# Editing a minibinder against a predicted kinase

The surface this binder covers is built from the end of a helix, the loop and strand that follow it, and the target's C-terminal tail. The target is a predicted kinase, possibly just one domain of it. All structures and effects on binding described here are computed, not measured.

Target: MLIVFSGLPGTGKSTLAKALATHLQAVYLRIDSIEQALRNAAPGQAVGSSGYRVANAIARDNLKAARIVIADCVNPVAESRQAWADSAAQAWCPLLDVQIICSDPEQHRQRVESRISEVPGLVMPDWQSVMAHEYEPWPQAPLTLDTARLSVDAALALLVAHVAAYPQVRT

Starting binder: SYVNINLTQMYAMGKTAYEATDPDDLELGLERMEILIRAMSPEQLRILQRHVERELRKAKKESEKAAAREILRIIAEASQ

Structure prediction before any mutation:
């Protein structure tokens, strides 16, 4: 099973993704970590889509080895969203897309401005950069969780319930 | 209860199955695709049907056409 967390920086997406990964003993893939490693290896080169390409390749290998994979990314455009769907399809396993939002602008801003990076060398975006970040609207996302309205524990309980509802498809 | 399945994944899984070089992968992929489609709600099946009908109109490869037709067949059976 592939689970993809999508959302802007500062929505609480990574907190939920890590909590679910711990609960499920899943492989956790943070695109920010991969992209920072790529920048460190090739300073001055644009990362482009390379972080997502690396993450999708690792995801496919782990899914084929019967592991649950959780991807933690912004996932801003149809192209990146389709690439995750293609990876799950290539591994013959289900995909759960989870969109994380924070509907309270002040709460969202406070989270963005108070965050400390867990990724060494990562420059955290400011509020203006987060507001300007490309994110194609996704009203049809399979699951949307609003961290302005849900505690971490309540959101995790919903995620666990949704994962448990998936049919067993392993041979 | 029904599951919230990514609708673009079903078409991607079908295409991947019909592009497989190993006949066992085709059979496995179609079996898994059917299991997931049959777990969808009636509303999700209607949404998937409309999506796949649009994809079928745009399809240029035989794998795309075959995947779209097989998904529509399963939806018709699951809706009975």
């Amino acid at each position: 099973m592939l689970i993809v967390f999508s959302g802007l920086p500062g929505t609480g997406k990574s907190t939920l993704a890590k909590a679910l990964a711990t609960h499920l003993q899943a492989v956790y893939l943070r695109i920010d970590s991969i992209e920072q490693a790529l920048r460190n290896a090739a300073p001055g080169q644009a990362v482009g889509s390379s972080g997502y390409r690396v993450a999708n390749a690792i995801a496919r290998d782990n899914l084929k080895a019967a592991r649950i994979v959780i991807a933690d990314c912004v996932n801003p455009v149809a192209e990146s969203r389709q690439a995750w769907a293609d990876s799950a399809a290539q591994a013959w396993c289900p995909l759960l897309d989870v969109q994380i939002i924070c509907s309270d602008p002040e709460q969202h801003r406070q989270r963005v401005e108070s965050r400390i990076s867990e990724v060494p060398g990562l420059v955290m975006p400011d509020w203006q950069s987060v507001m300007a970040h490309e994110y194609e609207p996704w009203p049809q996302a399979p699951l949307t969780l609003d961290t302005a309205r849900l505690s971490v524990d309540a959101a995790l309980a919903l995620l666990v319930a949704h994962v448990a509802a998936y049919p067993q498809v392993r041979t | 209860s029904y599951v919230n399945i990514n609708l673009t994944q079903m078409y991607a899984m079908g295409k991947t199955a019909y592009e497989a070089t190993d006949p066992d992968d085709l059979e496995l992929g179609l079996e898994r695709m059917e299991i997931l489609i049959r777990a969808m709600s009636p509303e999700q099946l209607r949404i998937l049907q409309r999506h796949v009908e649009r994809e079928l109109r745009k399809a240029k490869k035989e794998s795309e056409k075959a995947a779209a037709r097989e998904i529509l067949r399963i939806i018709a059976e699951a809706s009975q």

The target's helix presents Q82, A85, A89 and Q90; the loop, W92, C93 and P94; the strand, L95 and D97; and the tail, Y166, P167 and V169. The binder meets them with its N-terminal loop and first two helices. It has 80 residues, so any higher number below belongs to the target, and every edit is to the binder. Each variant is built on the running best, initially the starting design, and compared with it.

## A12L, A17L, D25Y and L28Y

A12 grazes the target's helix, A17 and L28 rest against target W92, and D25 just reaches that tryptophan. Enlarging all four is expected to reduce affinity sharply. The variant cannot be placed reliably on the target. Crowding around W92 is plausible, though no single edit can be blamed.

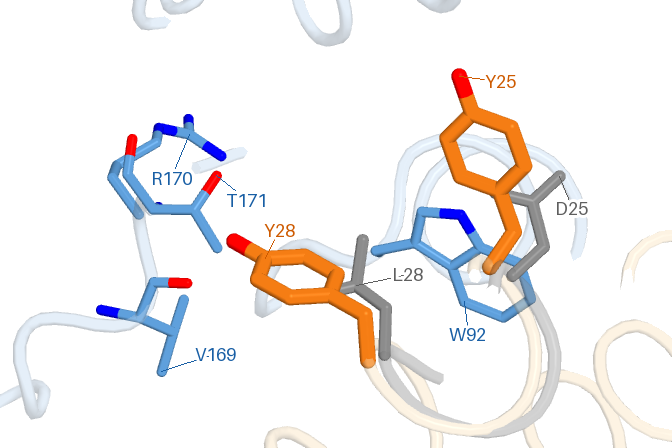
D25Y and L28Y are overlaid on the earlier pose near target W92 and V169, with old side chains gray, new ones orange and target residues blue. Only one of the repeated predictions is pictured each time, with dashes for its possible hydrogen bonds; only those that persist from model to model count as bonds in the text.

## M13K, R32S, L36Y and A39I

M13 contacts target A89, W92 and C93, while R32 lies against W92 and V169 and hydrogen-bonds to the W92 backbone. L36 covers P94 and P167, and A39 meets P167. A large drop in affinity is expected, and no dependable binding geometry emerges. Putting a charge into a nonpolar contact and removing the arginine could both contribute.

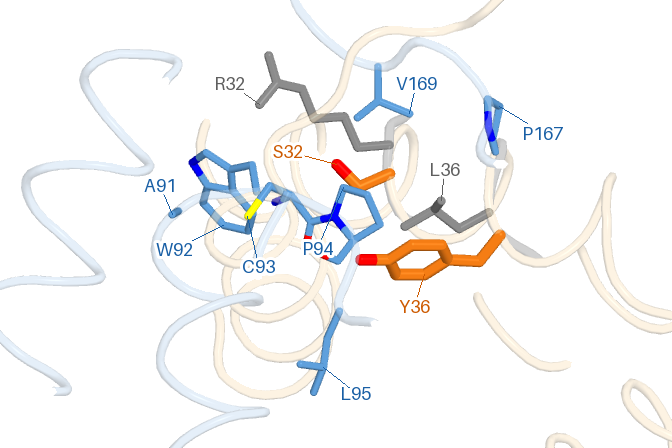
R32S and L36Y are superimposed on the earlier pose beside target W92, P94 and P167.

## I5M, N6L, T8I and L36K

I5 brushes target Y166, and T8 brushes Q82 and A85. N6 lies on L95 and hydrogen-bonds to D97, while L36 sits against the two prolines. These edits are expected to reduce affinity greatly, leaving the binder's position uncertain. Leucine cannot make asparagine's side-chain hydrogen bond, and lysine probably suits the proline rings poorly.

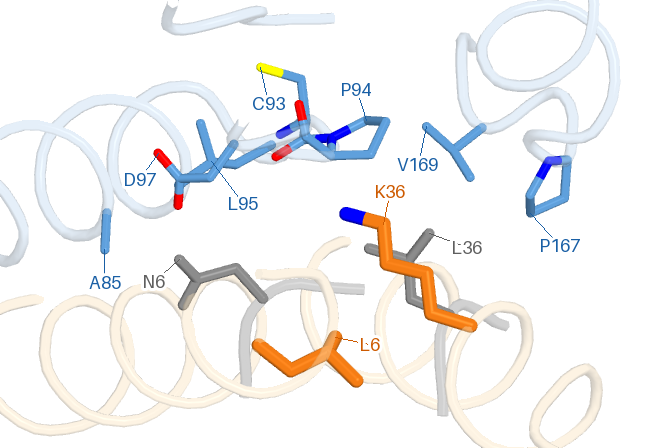
L36K and N6L appear on the earlier pose with target P94, L95, D97 and P167.

## V3L, I5R, A12L and L36V

V3 has no lasting target contact, I5 and A12 make only light ones, and L36 spans target P94 and P167. Affinity is expected to fall steeply, and no convincing complex forms. Valine may be too short for the prolines, or leucine too large beside the target's helix.

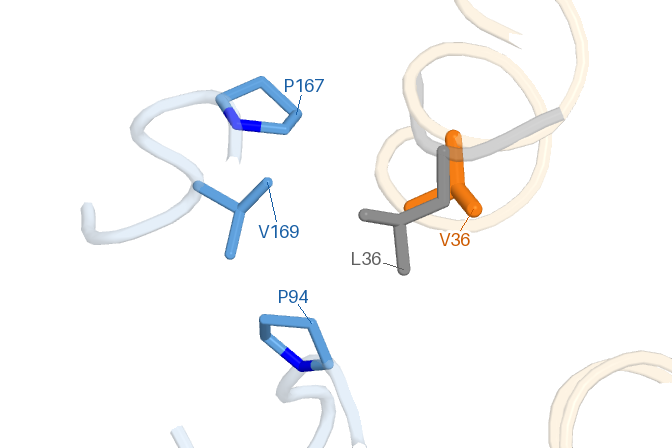
L36V is set onto the earlier pose near target P94, P167 and V169.

## V3I, N6V, T8Q and R32S

V3 is mostly clear of the target, and T8 skims its helix. N6 and R32 hydrogen-bond to target D97 and the W92 backbone, respectively. The combination is expected to reduce affinity by a wide margin. Its docking is unresolved, perhaps because valine cannot replace one bond and serine is too short for the other.

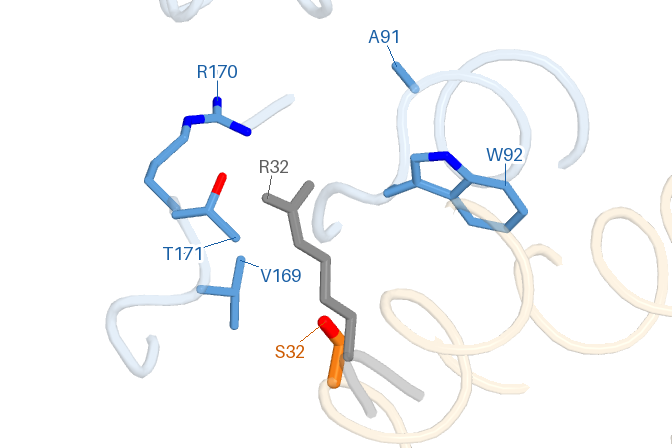
R32S is overlaid on the earlier pose beside target W92 and V169.

## I5T, T8I, D25F and G29Q

All four original residues make glancing contacts: I5 with target Y166, T8 with Q82 and A85, and D25 and G29 with W92. Much lower affinity is expected, with no trustworthy placement. A light contact need not mean spare room, and the larger side chains may obstruct the approach to W92.

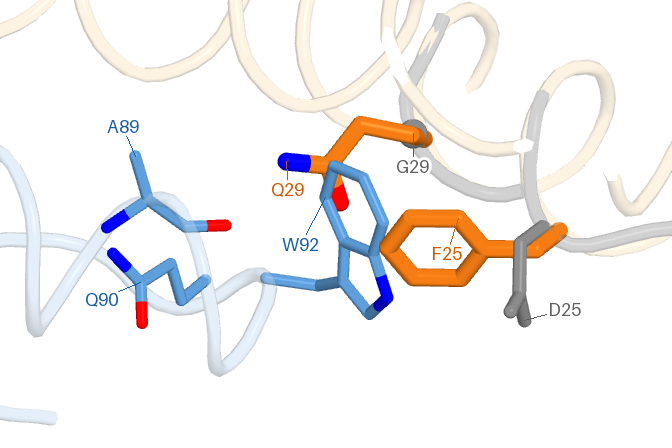
D25F and G29Q are drawn on the earlier pose near target Q90 and W92.

## N4V, G29I, R32K and I35Q

N4 shares a backbone hydrogen bond with target Y166, G29 grazes W92, R32 holds W92 and V169, and I35 leans on P167. Together the edits are expected to reduce affinity severely, and the prediction settles on no clear arrangement. Lysine keeps arginine's charge but lacks its flat guanidinium group, which is one of several possible causes.

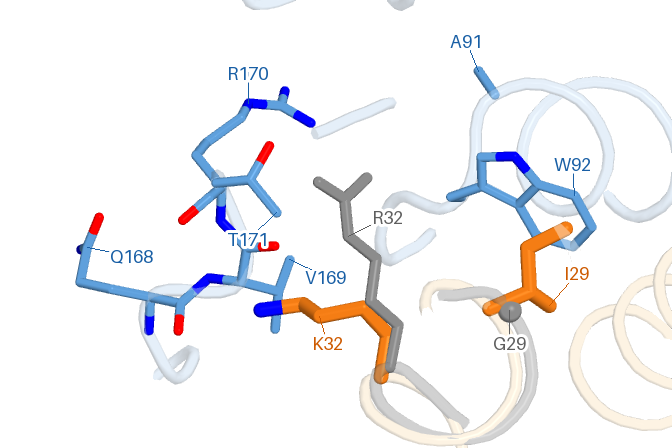
R32K and G29I are placed on the earlier pose by target W92 and V169.

## R32V

R32 lies along target W92 and V169 and hydrogen-bonds to the W92 backbone. This edit alone is expected to reduce affinity greatly, and the complex is no longer well defined. Arginine's reach and hydrogen-bonding tip probably both matter, a reading consistent with the variants carrying serine or lysine here. The starting design remains the running best.

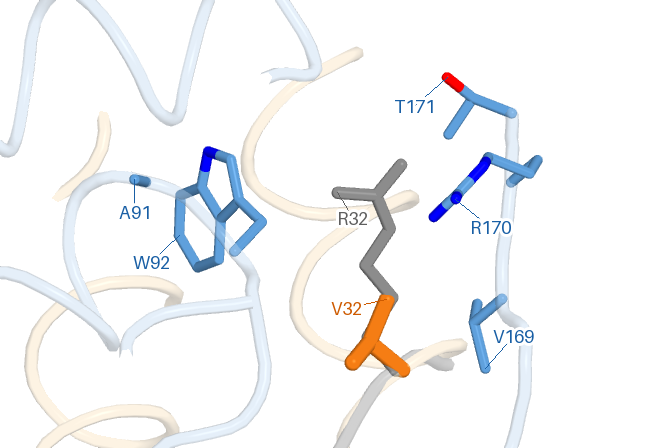
R32V is shown with target A91, W92 and V169.

## Q9G

Q9, in the binder's first helix, contacts target P94 and L95 and hydrogen-bonds to the backbone of C93 and L95. Removing its side chain is expected to enhance affinity substantially, and Q9G enters the running best.

G9 only skims target A85 and L95. However, binder A12 now rests on A85 and T16 gains A89, while M13 loses A89. The likely explanation is that glycine lets the helices settle together more closely, which outweighs the lost hydrogen bonds.

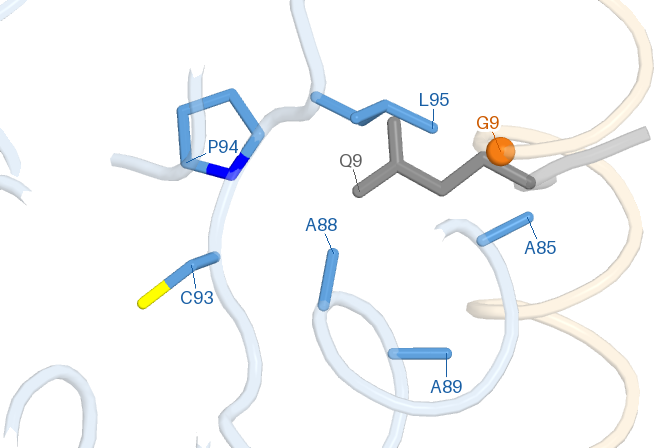
Q9G is shown beside target A85, C93, P94 and L95.

## A20V

A20 sits in the loop after the binder's first helix, without persistent target contact. With valine there, affinity is expected to drop sharply, and no reliable binding mode is found. The contacts do not explain this; a branched side chain might disturb the loop.

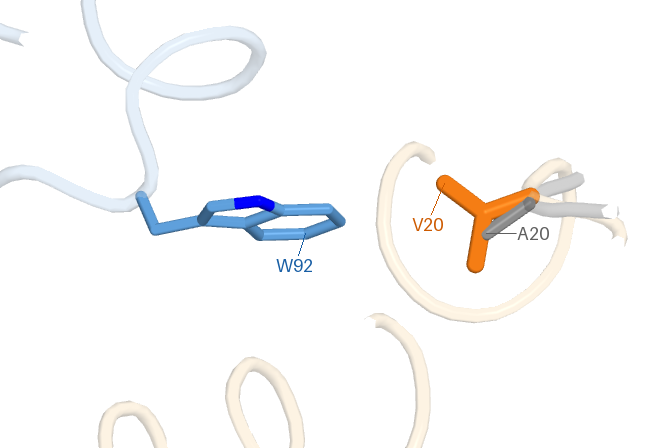
A20V is superimposed on the earlier pose near target W92.

## G9I, Y18M, D24E and S79T

G9 lightly meets target A85 and L95, whereas Y18, D24 and S79 have no regular contact. This variant is expected to reduce affinity considerably.

I9 presses on target L95, the other three stay clear, and the binder shifts. M13 regains A89 and R32 hydrogen-bonds to the A91 backbone, but N6 leaves L95, and N4 loses the contact and backbone hydrogen bond it has with target P142 in the running best. Bulk at position 9 may prop the helix away, although the edit is not isolated.

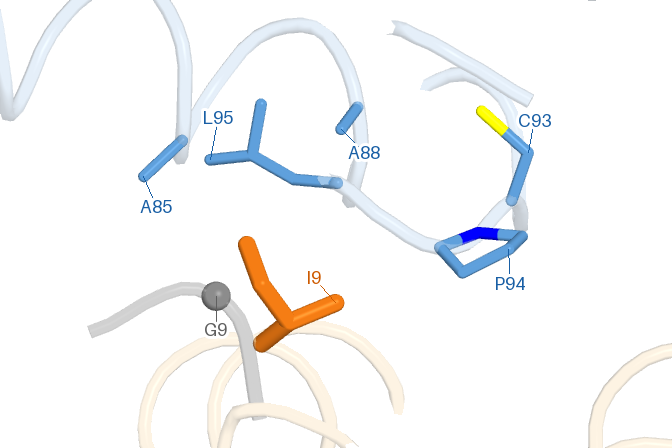
G9I is shown with target A85, P94 and L95.

## I5F, A12P, L28Y and I35A

In the running best, I5 grazes target P142, A12 rests on A85, L28 on W92 and I35 on P167. The expected result is a major loss of affinity, with the binder's placement in doubt. Proline tends to disrupt a helix, and alanine offers P167 less surface, so either could contribute.

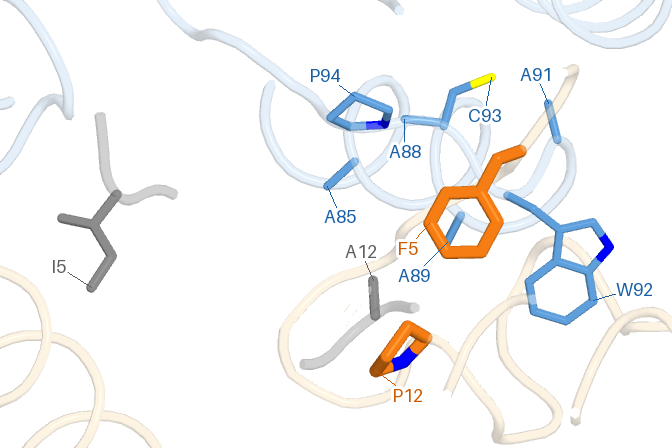
A12P and I5F are overlaid on the earlier pose near target A85, A89 and W92.

## T8S

T8 now sits firmly against target A85. Serine is expected to reduce affinity, clearly but less drastically. S8 merely brushes Q82 and A85, and binder A12 also loses its hold on A85. Threonine's methyl group probably helps seat this part of the helix.

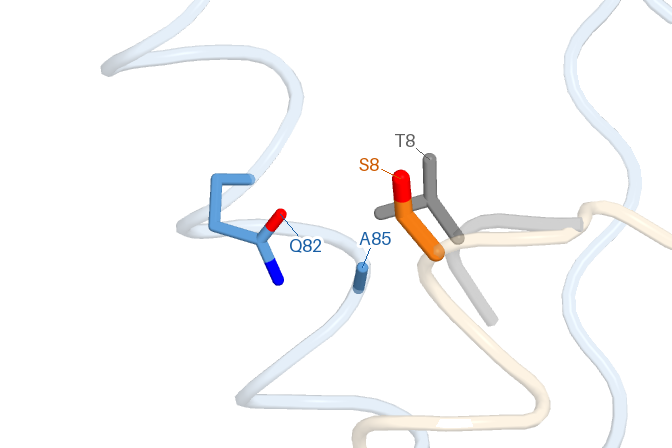
T8S is shown beside target Q82 and A85.

## V3M, N6K, A17F and D25I

V3 now lies against target Y166. N6 contacts L95 and P142 and hydrogen-bonds to D97, while A17 and D25 flank W92. These edits are expected to reduce affinity heavily, and no credible complex results. Lysine could in principle pair with D97, but it may be too long, or phenylalanine may crowd W92.

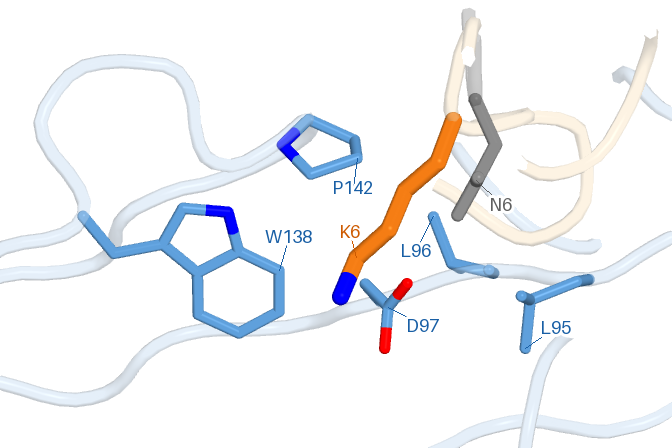
N6K is drawn on the earlier pose with target L95, D97 and P142.

## A39S

A39, in the binder's second helix, touches target P167. Adding a hydroxyl is expected to reduce affinity markedly. S39 still touches P167, so the contacts leave the loss unexplained.

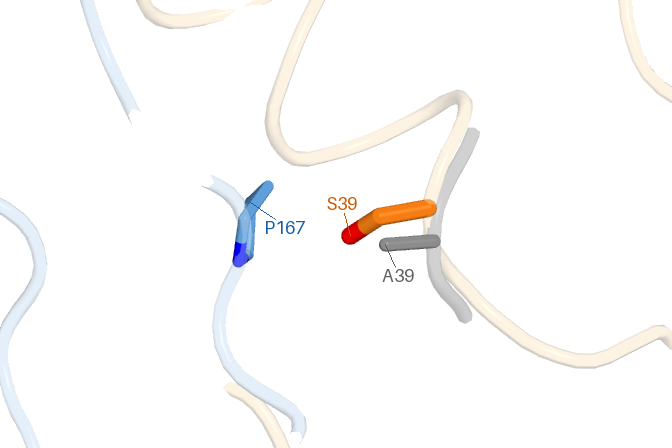
A39S is shown against target P167.

## V3F, M13F, T16L and L28M

V3 meets target Y166, M13 meets W92 and C93, T16 spans A89, Q90 and W92, and L28 adjoins W92. Far lower affinity is expected, and the binder finds no assured position. All the replacements are hydrophobic, which suggests that shape matters here as well as nonpolar character.

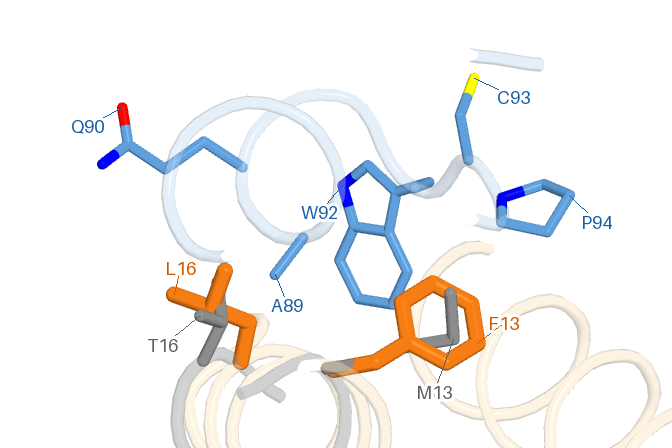
M13F and T16L are shown near target A89, Q90, W92 and C93.

## G14V, D25E, A39S and S41P

G14 and S41 have no sustained target contact, D25 lies against target W92, and A39 against P167. The set is expected to enhance affinity substantially, and all four edits join Q9G in the running best.

E25 and S39 keep the same partners, while V14 and P41 stay off the target. Binder I5 gains Y166 and M13 regains A89, as N4 and N6 release P142. Valine and proline may steady the binder's fold, and glutamate may fit W92 better, but none can be credited individually. Since A39S alone is expected to reduce affinity, its companions seem to offset or alter its effect.

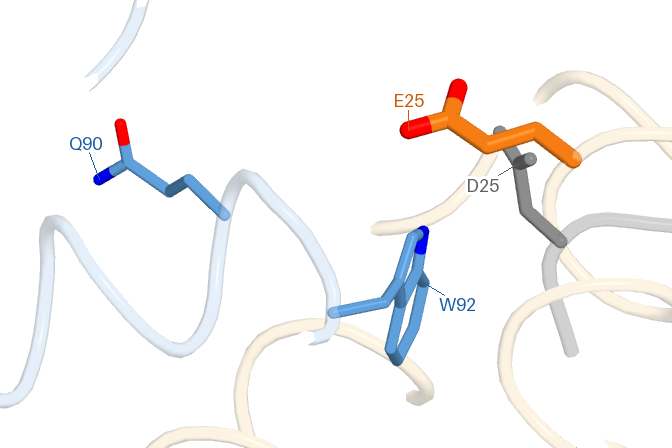
D25E is shown beside target Q90 and W92.

## L45K

L45, in the binder's third helix, makes no consistent target contact. Lysine here is expected to reduce affinity greatly, and the variant cannot be positioned with confidence. Target contacts offer no explanation; the leucine may support the binder's own hydrophobic core.

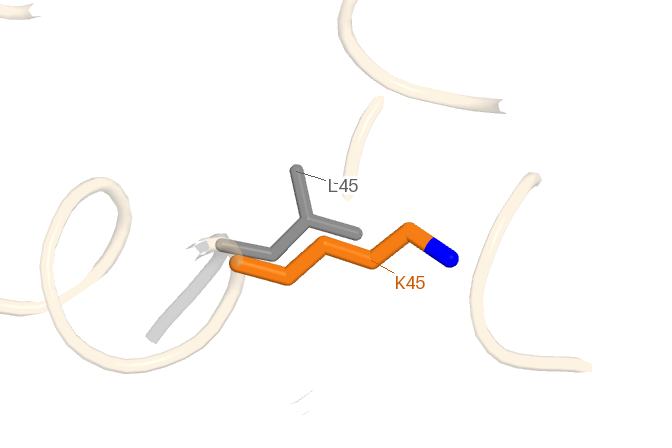
L45K is overlaid on the earlier pose, with no target residue near enough to draw.

## The overall best design

The best design carries Q9G, G14V, D25E, A39S and S41P. Its modelled interface is well defined, and its affinity is expected to be much higher than that of the starting design.

Final binder: SYVNINLTGMYAMVKTAYEATDPDELELGLERMEILIRSMPPEQLRILQRHVERELRKAKKESEKAAAREILRIIAEASQ

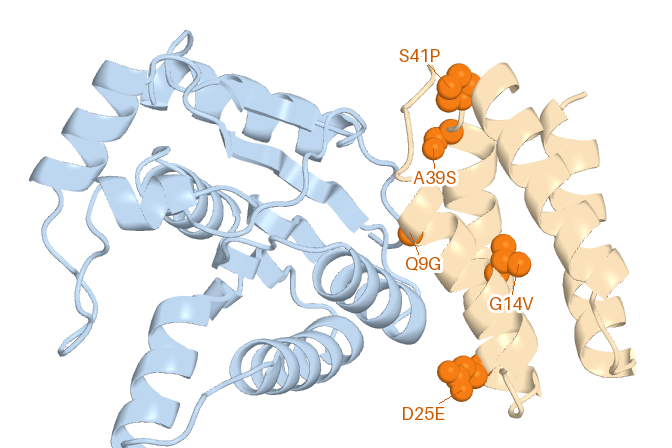
The whole final complex shows the target in pale blue and the binder in pale orange, with side chains that differ from the start as orange spheres.

## What this target wants from a binder

The predictions favor a close fit around target W92, supplied by binder M13, T16, A17, E25 and R32. Arginine at 32, reaching both the W92 backbone and V169, has the most direct support. Along the target's helix, they favor glycine at 9, threonine over serine at 8, and a small residue at 12 against A85.

The preferred design also places aliphatic I35 and L36 on target P167, with L36 reaching P94 and a small S39 alongside. Nonpolar V3 and I5 cover Y166, and polar N6 hydrogen-bonds to D97. These preferences are less certain, as most were probed only in combination.

The predictions argue against shortening R32, refilling position 9 with a large side chain, adding bulk at several points around W92, or putting charges into the nonpolar contacts. They also discourage A39S without its companion edits, and favor keeping A20 and L45 even though neither steadily touches the target.